The target was a helix-turn-helix domain protein from Cyanobacterium.

Target sequence: MTTEIINKNGKDYAVIPYDFYQKLIEDAEMLADIKAYDTAKNKSEETFPFEVVDSICLKGENPIKVYRQYRGISIIELSKKTKIDVQELEKIENNIYIATQKNLEKIAENLKIDLDMIT

Its site spanned several helices and their connecting loops, with nonpolar side chains lying among acidic ones. The binder was a helical minibinder of 73 residues.

Starting sequence: SKAREEETLRLVAPLLKQLHAVAGNKAAQRKILDEFEKKHPALYAQQFPDDGELKPSGVKMMMKAMQLLKAEQ

Predicted complex (target, then binder):
Amino acid sequence: MTTEIINKNGKDYAVIPYDFYQKLIEDAEMLADIKAYDTAKNKSEETFPFEVVDSICLKGENPIKVYRQYRGISIIELSKKTKIDVQELEKIENNIYIATQKNLEKIAENLKIDLDMIT
Amino acid sequence: SKAREEETLRLVAPLLKQLHAVAGNKAAQRKILDEFEKKHPALYAQQFPDDGELKPSGVKMMMKAMQLLKAEQ
């Protein structure tokens, strides 16, 4: 493949077919994905079984309830740790009541999960 | 990139439904995950651990994908 080079304002530019340019961009993105893969594989992060995702995303269960049960924590224990009334937690976990941001932060902290996993 | 995130969500929603269809059958789920990994190895590594478990980023991605799917109904 012959590449034409043009000089403009003291800078060199390569003239290449547009489909080759697109290929290079796709390959660069693939390389970046491979590097992200290697980095993620070396990180120590908690993982969650698909059943957790299935319960939240496909069965419509409230994520706070799902993660609480996954942690093996009773609703009474979570109530004590968060200072949120059991009745309010029950309403939140049954999708009746939308938790405040402050309550979500307390819940996420005490369940040891990222906040955006329950929001 | 934003375009890549939207493409990712379009790939993940069907995967989630396939896995749901065989919930409780880990061998079938593993086969589905293996096929997905072959097609999208970098995405798989970012979101899915080995043995069908999910990193927090993968859980968040699936929650977003299902929210978008519901909004489009």

The binder's loop ran along target T47 to P49, its fourth helix covered target V53, C57 and M117, and its first helix reached target F50 and L58. All structures and changes in binding described here were computed, and none was confirmed by measurement. Each mutant was made from the best design so far, called the reference, and compared with it.

## Mutant 1

The mutations were L to F at position 54 in the loop, and M to S at position 62 and M to P at position 63 in helix 4. Binder L54 had made a backbone hydrogen bond with target F48 and, like M62, touched target V53, while M63 had rested on target C57 and M117. The mutant scored far below the reference, with no reliable pose. Proline within a helix was a plausible cause, though its effect was not isolated.

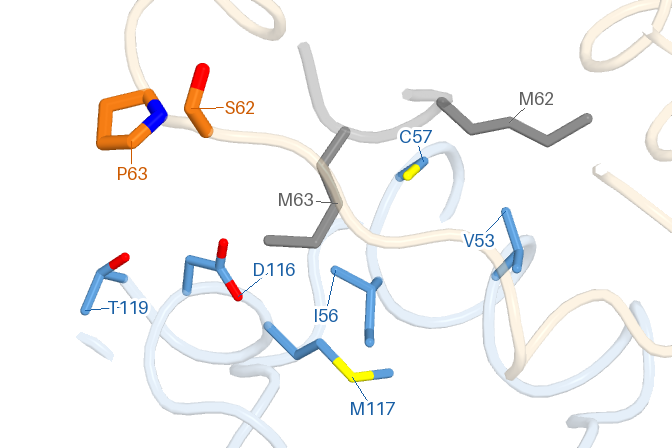
M to P at position 63 and M to S at position 62, overlaid on the reference pose near target V53, C57 and M117, with old side chains gray, new ones orange and target residues blue. Here and below, any dashes link polar atoms that lie close in one sampled model; the text counts only contacts that most of the models share.

## Mutant 2

This mutant combined D to E at position 50, P to H at position 56 and V to H at position 59. Binder D50 had lacked a steady partner, whereas P56 and V59 in helix 4 had lain against target F48 and M117. The mutations were predicted to be very harmful, and the binder could not be placed with confidence. Bulky, polar histidines probably fitted this nonpolar patch poorly.

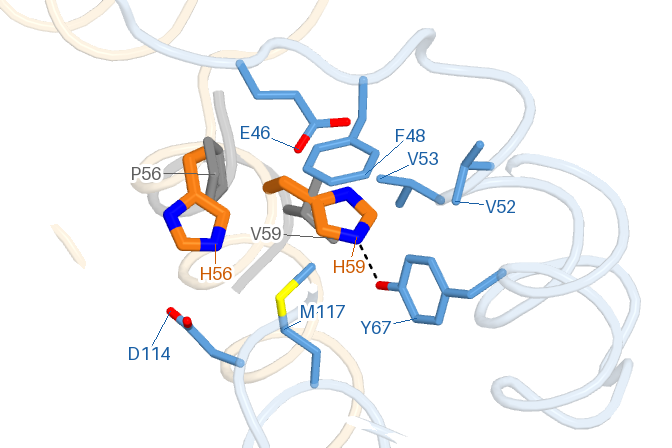
P to H at position 56 and V to H at position 59, near target F48, V53 and M117.

## Mutant 3

L to Y at position 54 came with V to Q at position 59 and K to R at position 60. Binder L54 and V59 had contacted target F48 and V53, and K60 had formed salt bridges with target D114 and D116. The mutant was far inferior by the score and had no dependable pose. Burying a hydroxyl or an amide against nonpolar residues may have been costly.

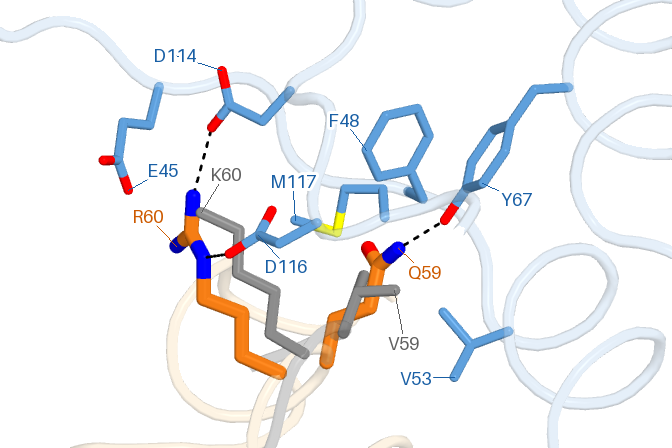
V to Q at position 59 and K to R at position 60, near target F48, V53, D114 and D116.

## Mutant 4

The mutations were R to K at position 4, in helix 1, and M to K at position 62. Binder R4 had touched target E29 and paired with D33; binder M62 had covered target V53. The modelled interaction got much weaker, leaving the pose uncertain. The first change preserved charge, so suspicion fell more on the new charge beside target V53.

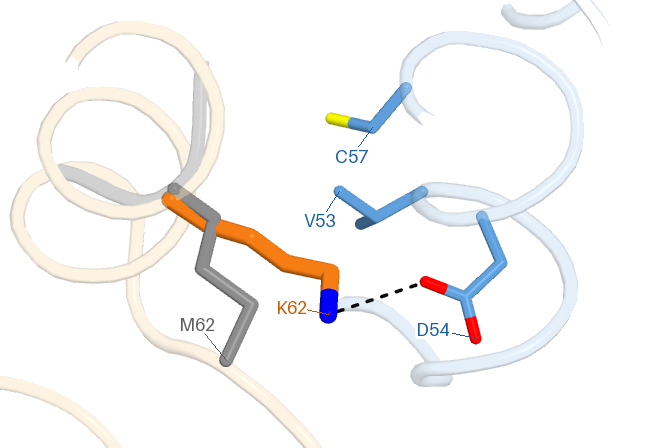
M to K at position 62, near target V53, D54 and C57.

## Mutant 5

Here L to W at position 16, in helix 1, joined L to I at position 54 and M to L at position 63. The old residues had met target F50, target F48 and V53, and target C57 and M117, respectively. The mutant scored below the reference. Binder W16 added contact with target V53 and I54 with target F50, while L63 kept the same partners. However, binder V59 lost target F48 and binder E53 lost target P49, suggesting that the new shapes unsettled neighboring packing.

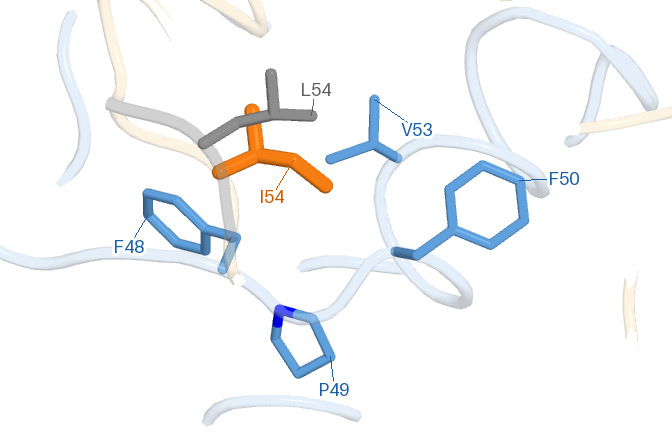
L to I at position 54, near target F48, F50 and V53.

## Mutant 6

H to V at position 20 was paired with K to R at position 60. In helix 1, binder H20 had hydrogen-bonded to target D54 and touched L58; binder K60 had engaged target D114, D116 and M117. The pair was predicted to be harmful. R60 kept the salt bridges, but V20 retained only target L58. Losing the hydrogen bond was a likely cost, although arginine may have contributed.

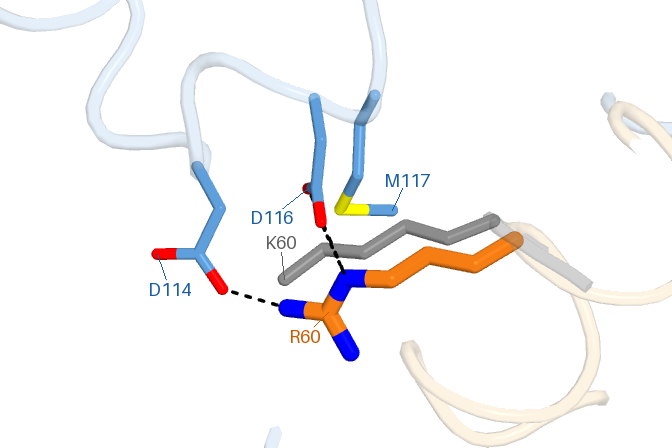
K to R at position 60, near target D114, D116 and M117.

## Mutant 7

The mutations were L to Y at position 19, in helix 1, and A to F at position 45, in helix 3. The old side chains had leaned on target F50 and Y37, respectively. The result was inferior by the score. Both rings kept those partners, and the binder's loop gained contacts with target T47 and F50 while losing P49. These shifts did not clearly explain the decline.

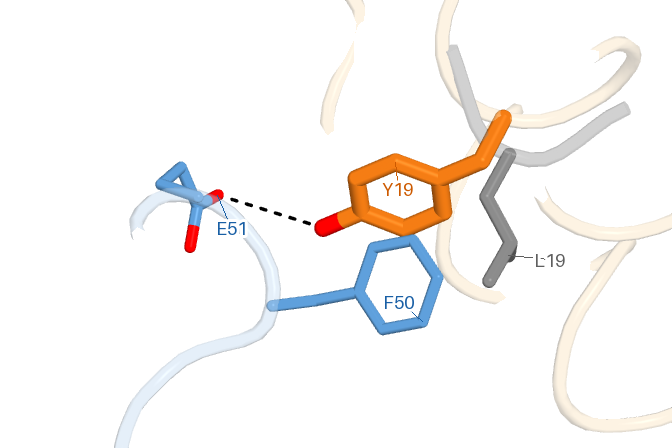
L to Y at position 19, near target F50 and E51.

## Mutant 8

Y to F at position 44, in helix 3, accompanied K to R at position 55, in the loop. Binder Y44 had made no lasting target contact, and K55 had hydrogen-bonded to the backbone of target A40. The mutant scored above the reference and replaced it. F44 likewise had no steady partner, while R55 kept the hydrogen bond and added a salt bridge with target E45. Arginine's broad guanidinium group could plausibly serve both partners, though the two mutations were not tested separately.

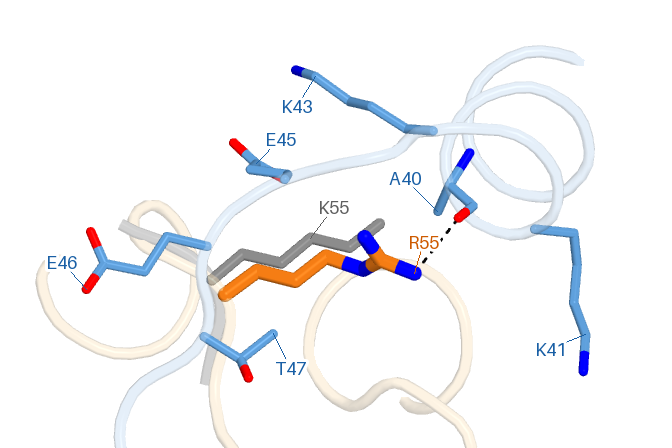
K to R at position 55, near target A40 and E45.

## Mutant 9

The mutations were L to K at position 54 and K to T at position 60. Binder L54 had by now been lying against target F50 and V53, and K60 had paired with target D114 and D116. The modelled interaction got far weaker, and no trustworthy pose emerged. Either a charge on the nonpolar patch or the removal of a charge beside the aspartates could have been responsible.

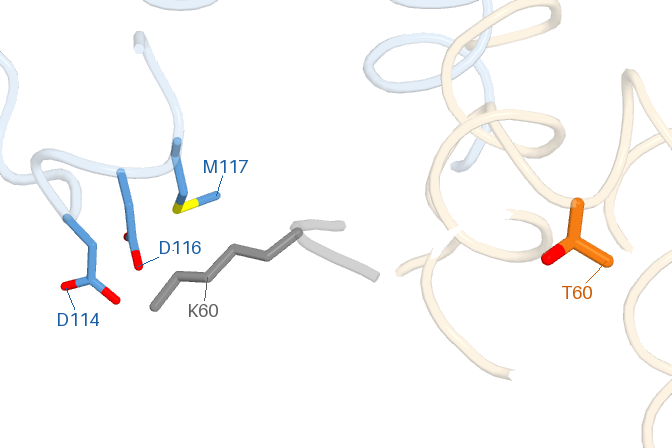
K to T at position 60, overlaid on the reference pose near target D114, D116 and M117.

## Mutant 10

L to M at position 54 was combined with K to R at position 60, again altering the residues that faced target F50 and V53 and target D114 and D116. The mutant scored below the reference. M54 preserved leucine's contacts and R60 the salt bridges, though it no longer lay snugly against target D114. The contacts offered little explanation for the loss.

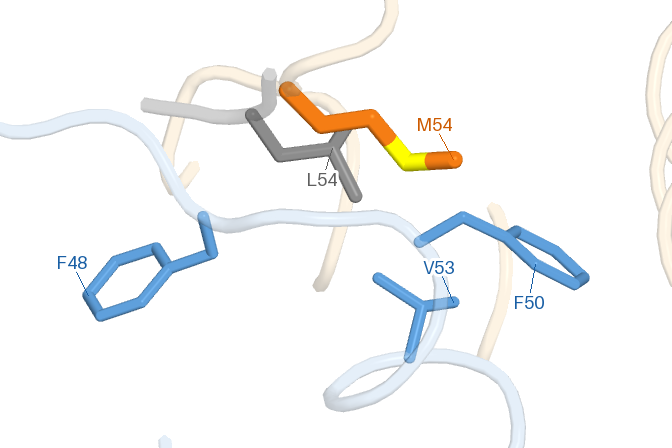
L to M at position 54, near target F48, F50 and V53.

## Mutant 11

This mutant carried E to I at position 53 and L to M at position 54. In the loop, binder E53 had hydrogen-bonded to target T47 and touched F48 and P49, next to L54 on target F50 and V53. The mutations were predicted to be very harmful, with no well-defined pose. Since M54 had allowed a pose in mutant 10, the likelier cause was isoleucine, whose side chain cannot hydrogen-bond.

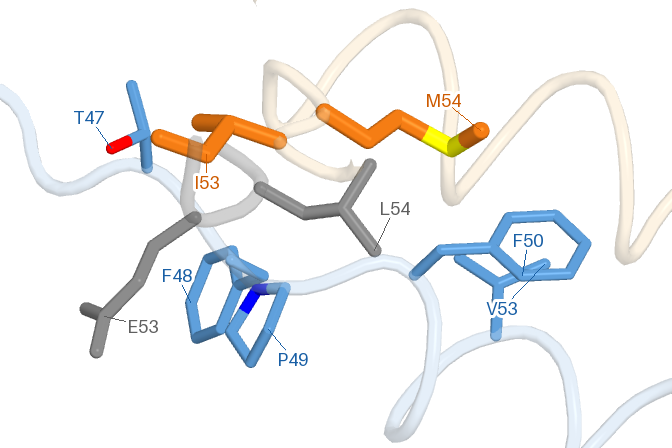
L to M at position 54 and E to I at position 53, near target T47, F48, F50 and V53.

## Mutant 12

E to R at position 53 came with M to W at position 66, in helix 4. Binder E53 had bonded to target T47, and M66 had rested on target C57 and L58. The mutant was superior by the score and became the reference. R53 hydrogen-bonded to target T47, including its backbone, and to Y70. W66 kept methionine's partners and added a hydrogen bond to the backbone of target C57, as an indole NH can. These bonds probably outweighed the lost contacts of binder K26 with target E51 and binder L54 with target V53.

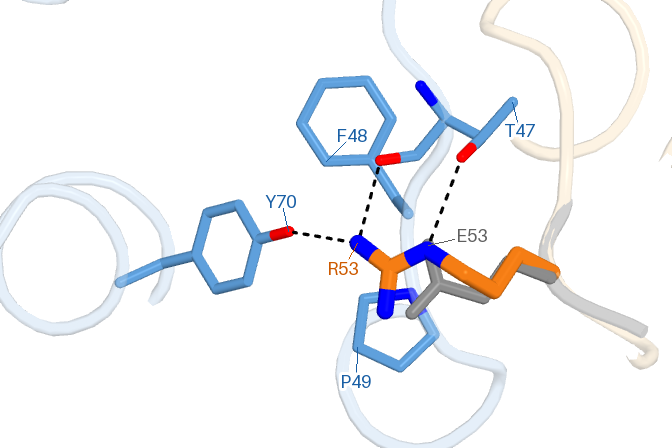
E to R at position 53, near target T47, P49 and Y70.

## Mutant 13

The mutations were P to A at position 49 and L to F at position 54, both in the loop, and M to A at position 62. Binder P49 had grazed target T47, L54 had retained only its backbone bond to target F48, and M62 had covered target F50 and V53. The modelled interaction got stronger, and all three were carried forward. A49 still only grazed target T47, but F54 took over target F50 and V53 as A62 largely withdrew. The smaller residue may have made room for the ring. F54 had also appeared in mutant 1, so its value apparently depended on the surrounding residues.

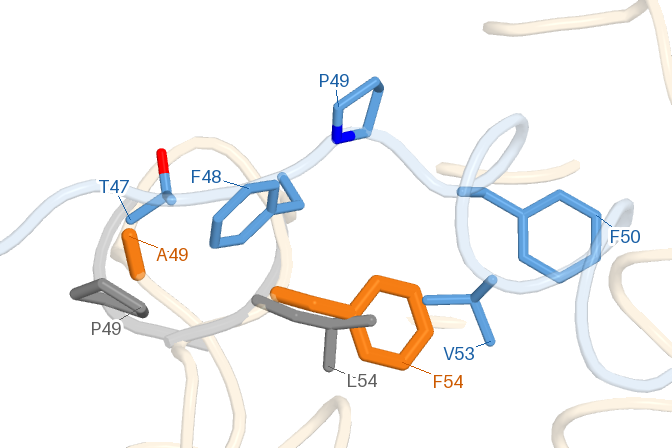
L to F at position 54 and P to A at position 49, near target T47, F50 and V53.

## Mutant 14

Q to E at position 46, in helix 3, was paired with the reversal R to E at position 53. Binder Q46 had touched target A36, and R53 had bonded to target T47 and Y70. The pair was predicted to be harmless but no real help, so the reference stayed. E46 only brushed target A40, while E53 kept a hydrogen bond to target T47 and lost Y70. Arginine's extra bonds thus seemed dispensable, hinting that W66 had mattered more in mutant 12.

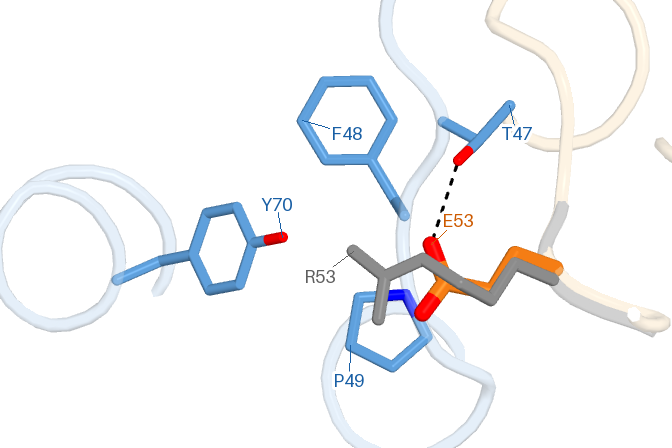
R to E at position 53, near target T47 and Y70.

## Mutant 15

The mutations were K to L at position 17, P to M at position 41 and R to M at position 55. Binder K17 in helix 1 and P41 in helix 3 had skimmed target L58 and Y37, respectively, while R55 had bonded to target A40 and E45. The mutant scored about level with the reference and was not adopted. L17 and M41 made only glancing contacts, M55 traded arginine's bonds for contact with target N42, and the binder lost its contacts at target D33 and Y37. Why these losses cost so little was unclear.

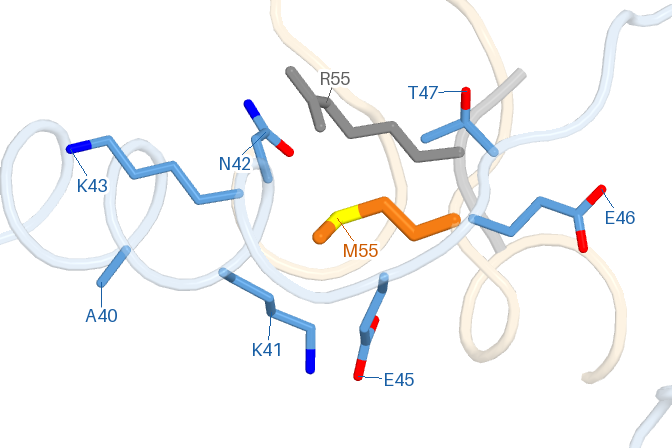
R to M at position 55, near target A40, N42 and E45.

## Mutant 16

L to F at position 16 accompanied F to E at position 54. Binder L16 had lightly touched target F50, V53 and L58, while F54 had sat firmly on target F50 and V53. The mutant was far inferior by the score, and its placement was unreliable. A carboxylate on the nonpolar patch of an acidic target was the more probable cause.

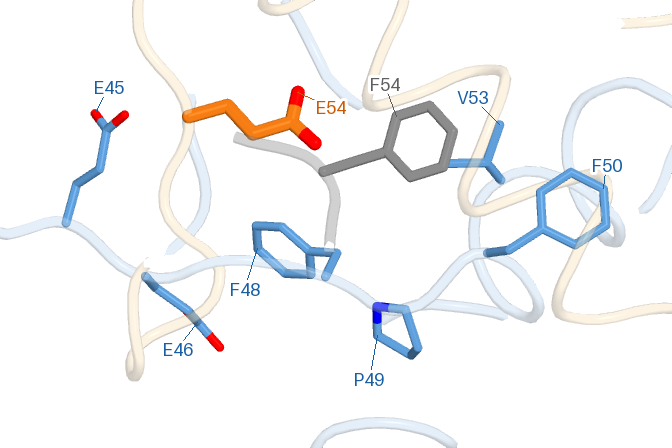
F to E at position 54, overlaid on the reference pose near target F48, F50 and V53.

## Mutant 17

The mutations were F to Q at position 54 and R to M at position 55, whose old side chains had engaged target F50 and V53 and target A40 and E45, respectively. The modelled interaction got much weaker, without a credible pose. M55 had been tolerated in mutant 15, which pointed to the polar glutamine replacing the ring.

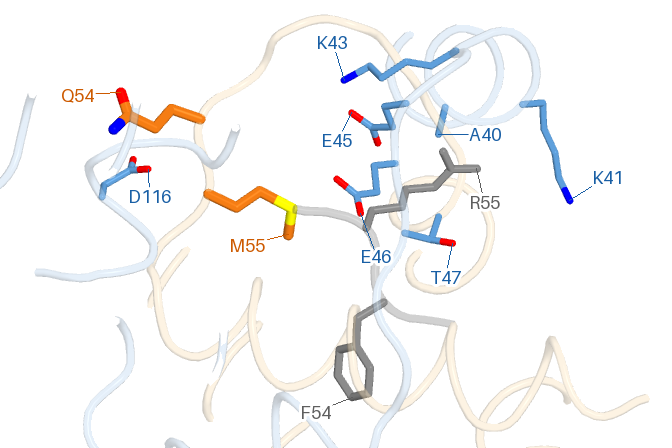
F to Q at position 54 and R to M at position 55, overlaid on the reference pose near target A40 and E45.

## What the predictions favored

The best design was mutant 13, which carried F44, A49, R53, F54, R55, A62 and W66. It scored far above the start, and its interface was predicted with confidence.

Final sequence: SKAREEETLRLVAPLLKQLHAVAGNKAAQRKILDEFEKKHPALFAQQFADDGRFRPSGVKMAMKAWQLLKAEQ

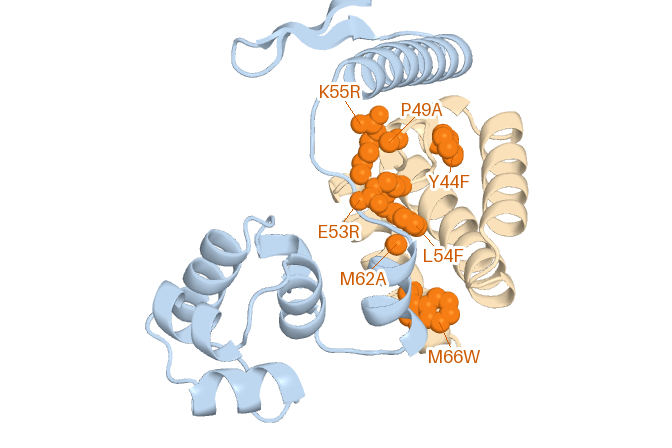
The final complex, with the target pale blue, the binder pale orange and side chains that differ from the start as orange spheres.

The predictions favored a nonpolar center. Binder position 54 paired its backbone with target F48 and needed a hydrophobic side chain for target F50 and V53, best supplied by phenylalanine alongside a small residue at 62. Binder V59 and M63 continued this surface toward target M117 and C57, and W66 offered both bulk and a hydrogen bond at target C57.

Around that center, the favored design placed binder H20 at target D54, K60 at target D114 and D116, and a hydrogen-bonding residue, arginine or glutamate, at position 53 beside target T47. Binder R55 suited target A40 and E45 but appeared replaceable.

The predictions argued against polar or charged side chains at binder positions 54 and 59, lysine at 62, proline at 63, isoleucine at 53, and replacing K60, even with arginine. Because mutations always came in groups, each of these preferences remained an inference.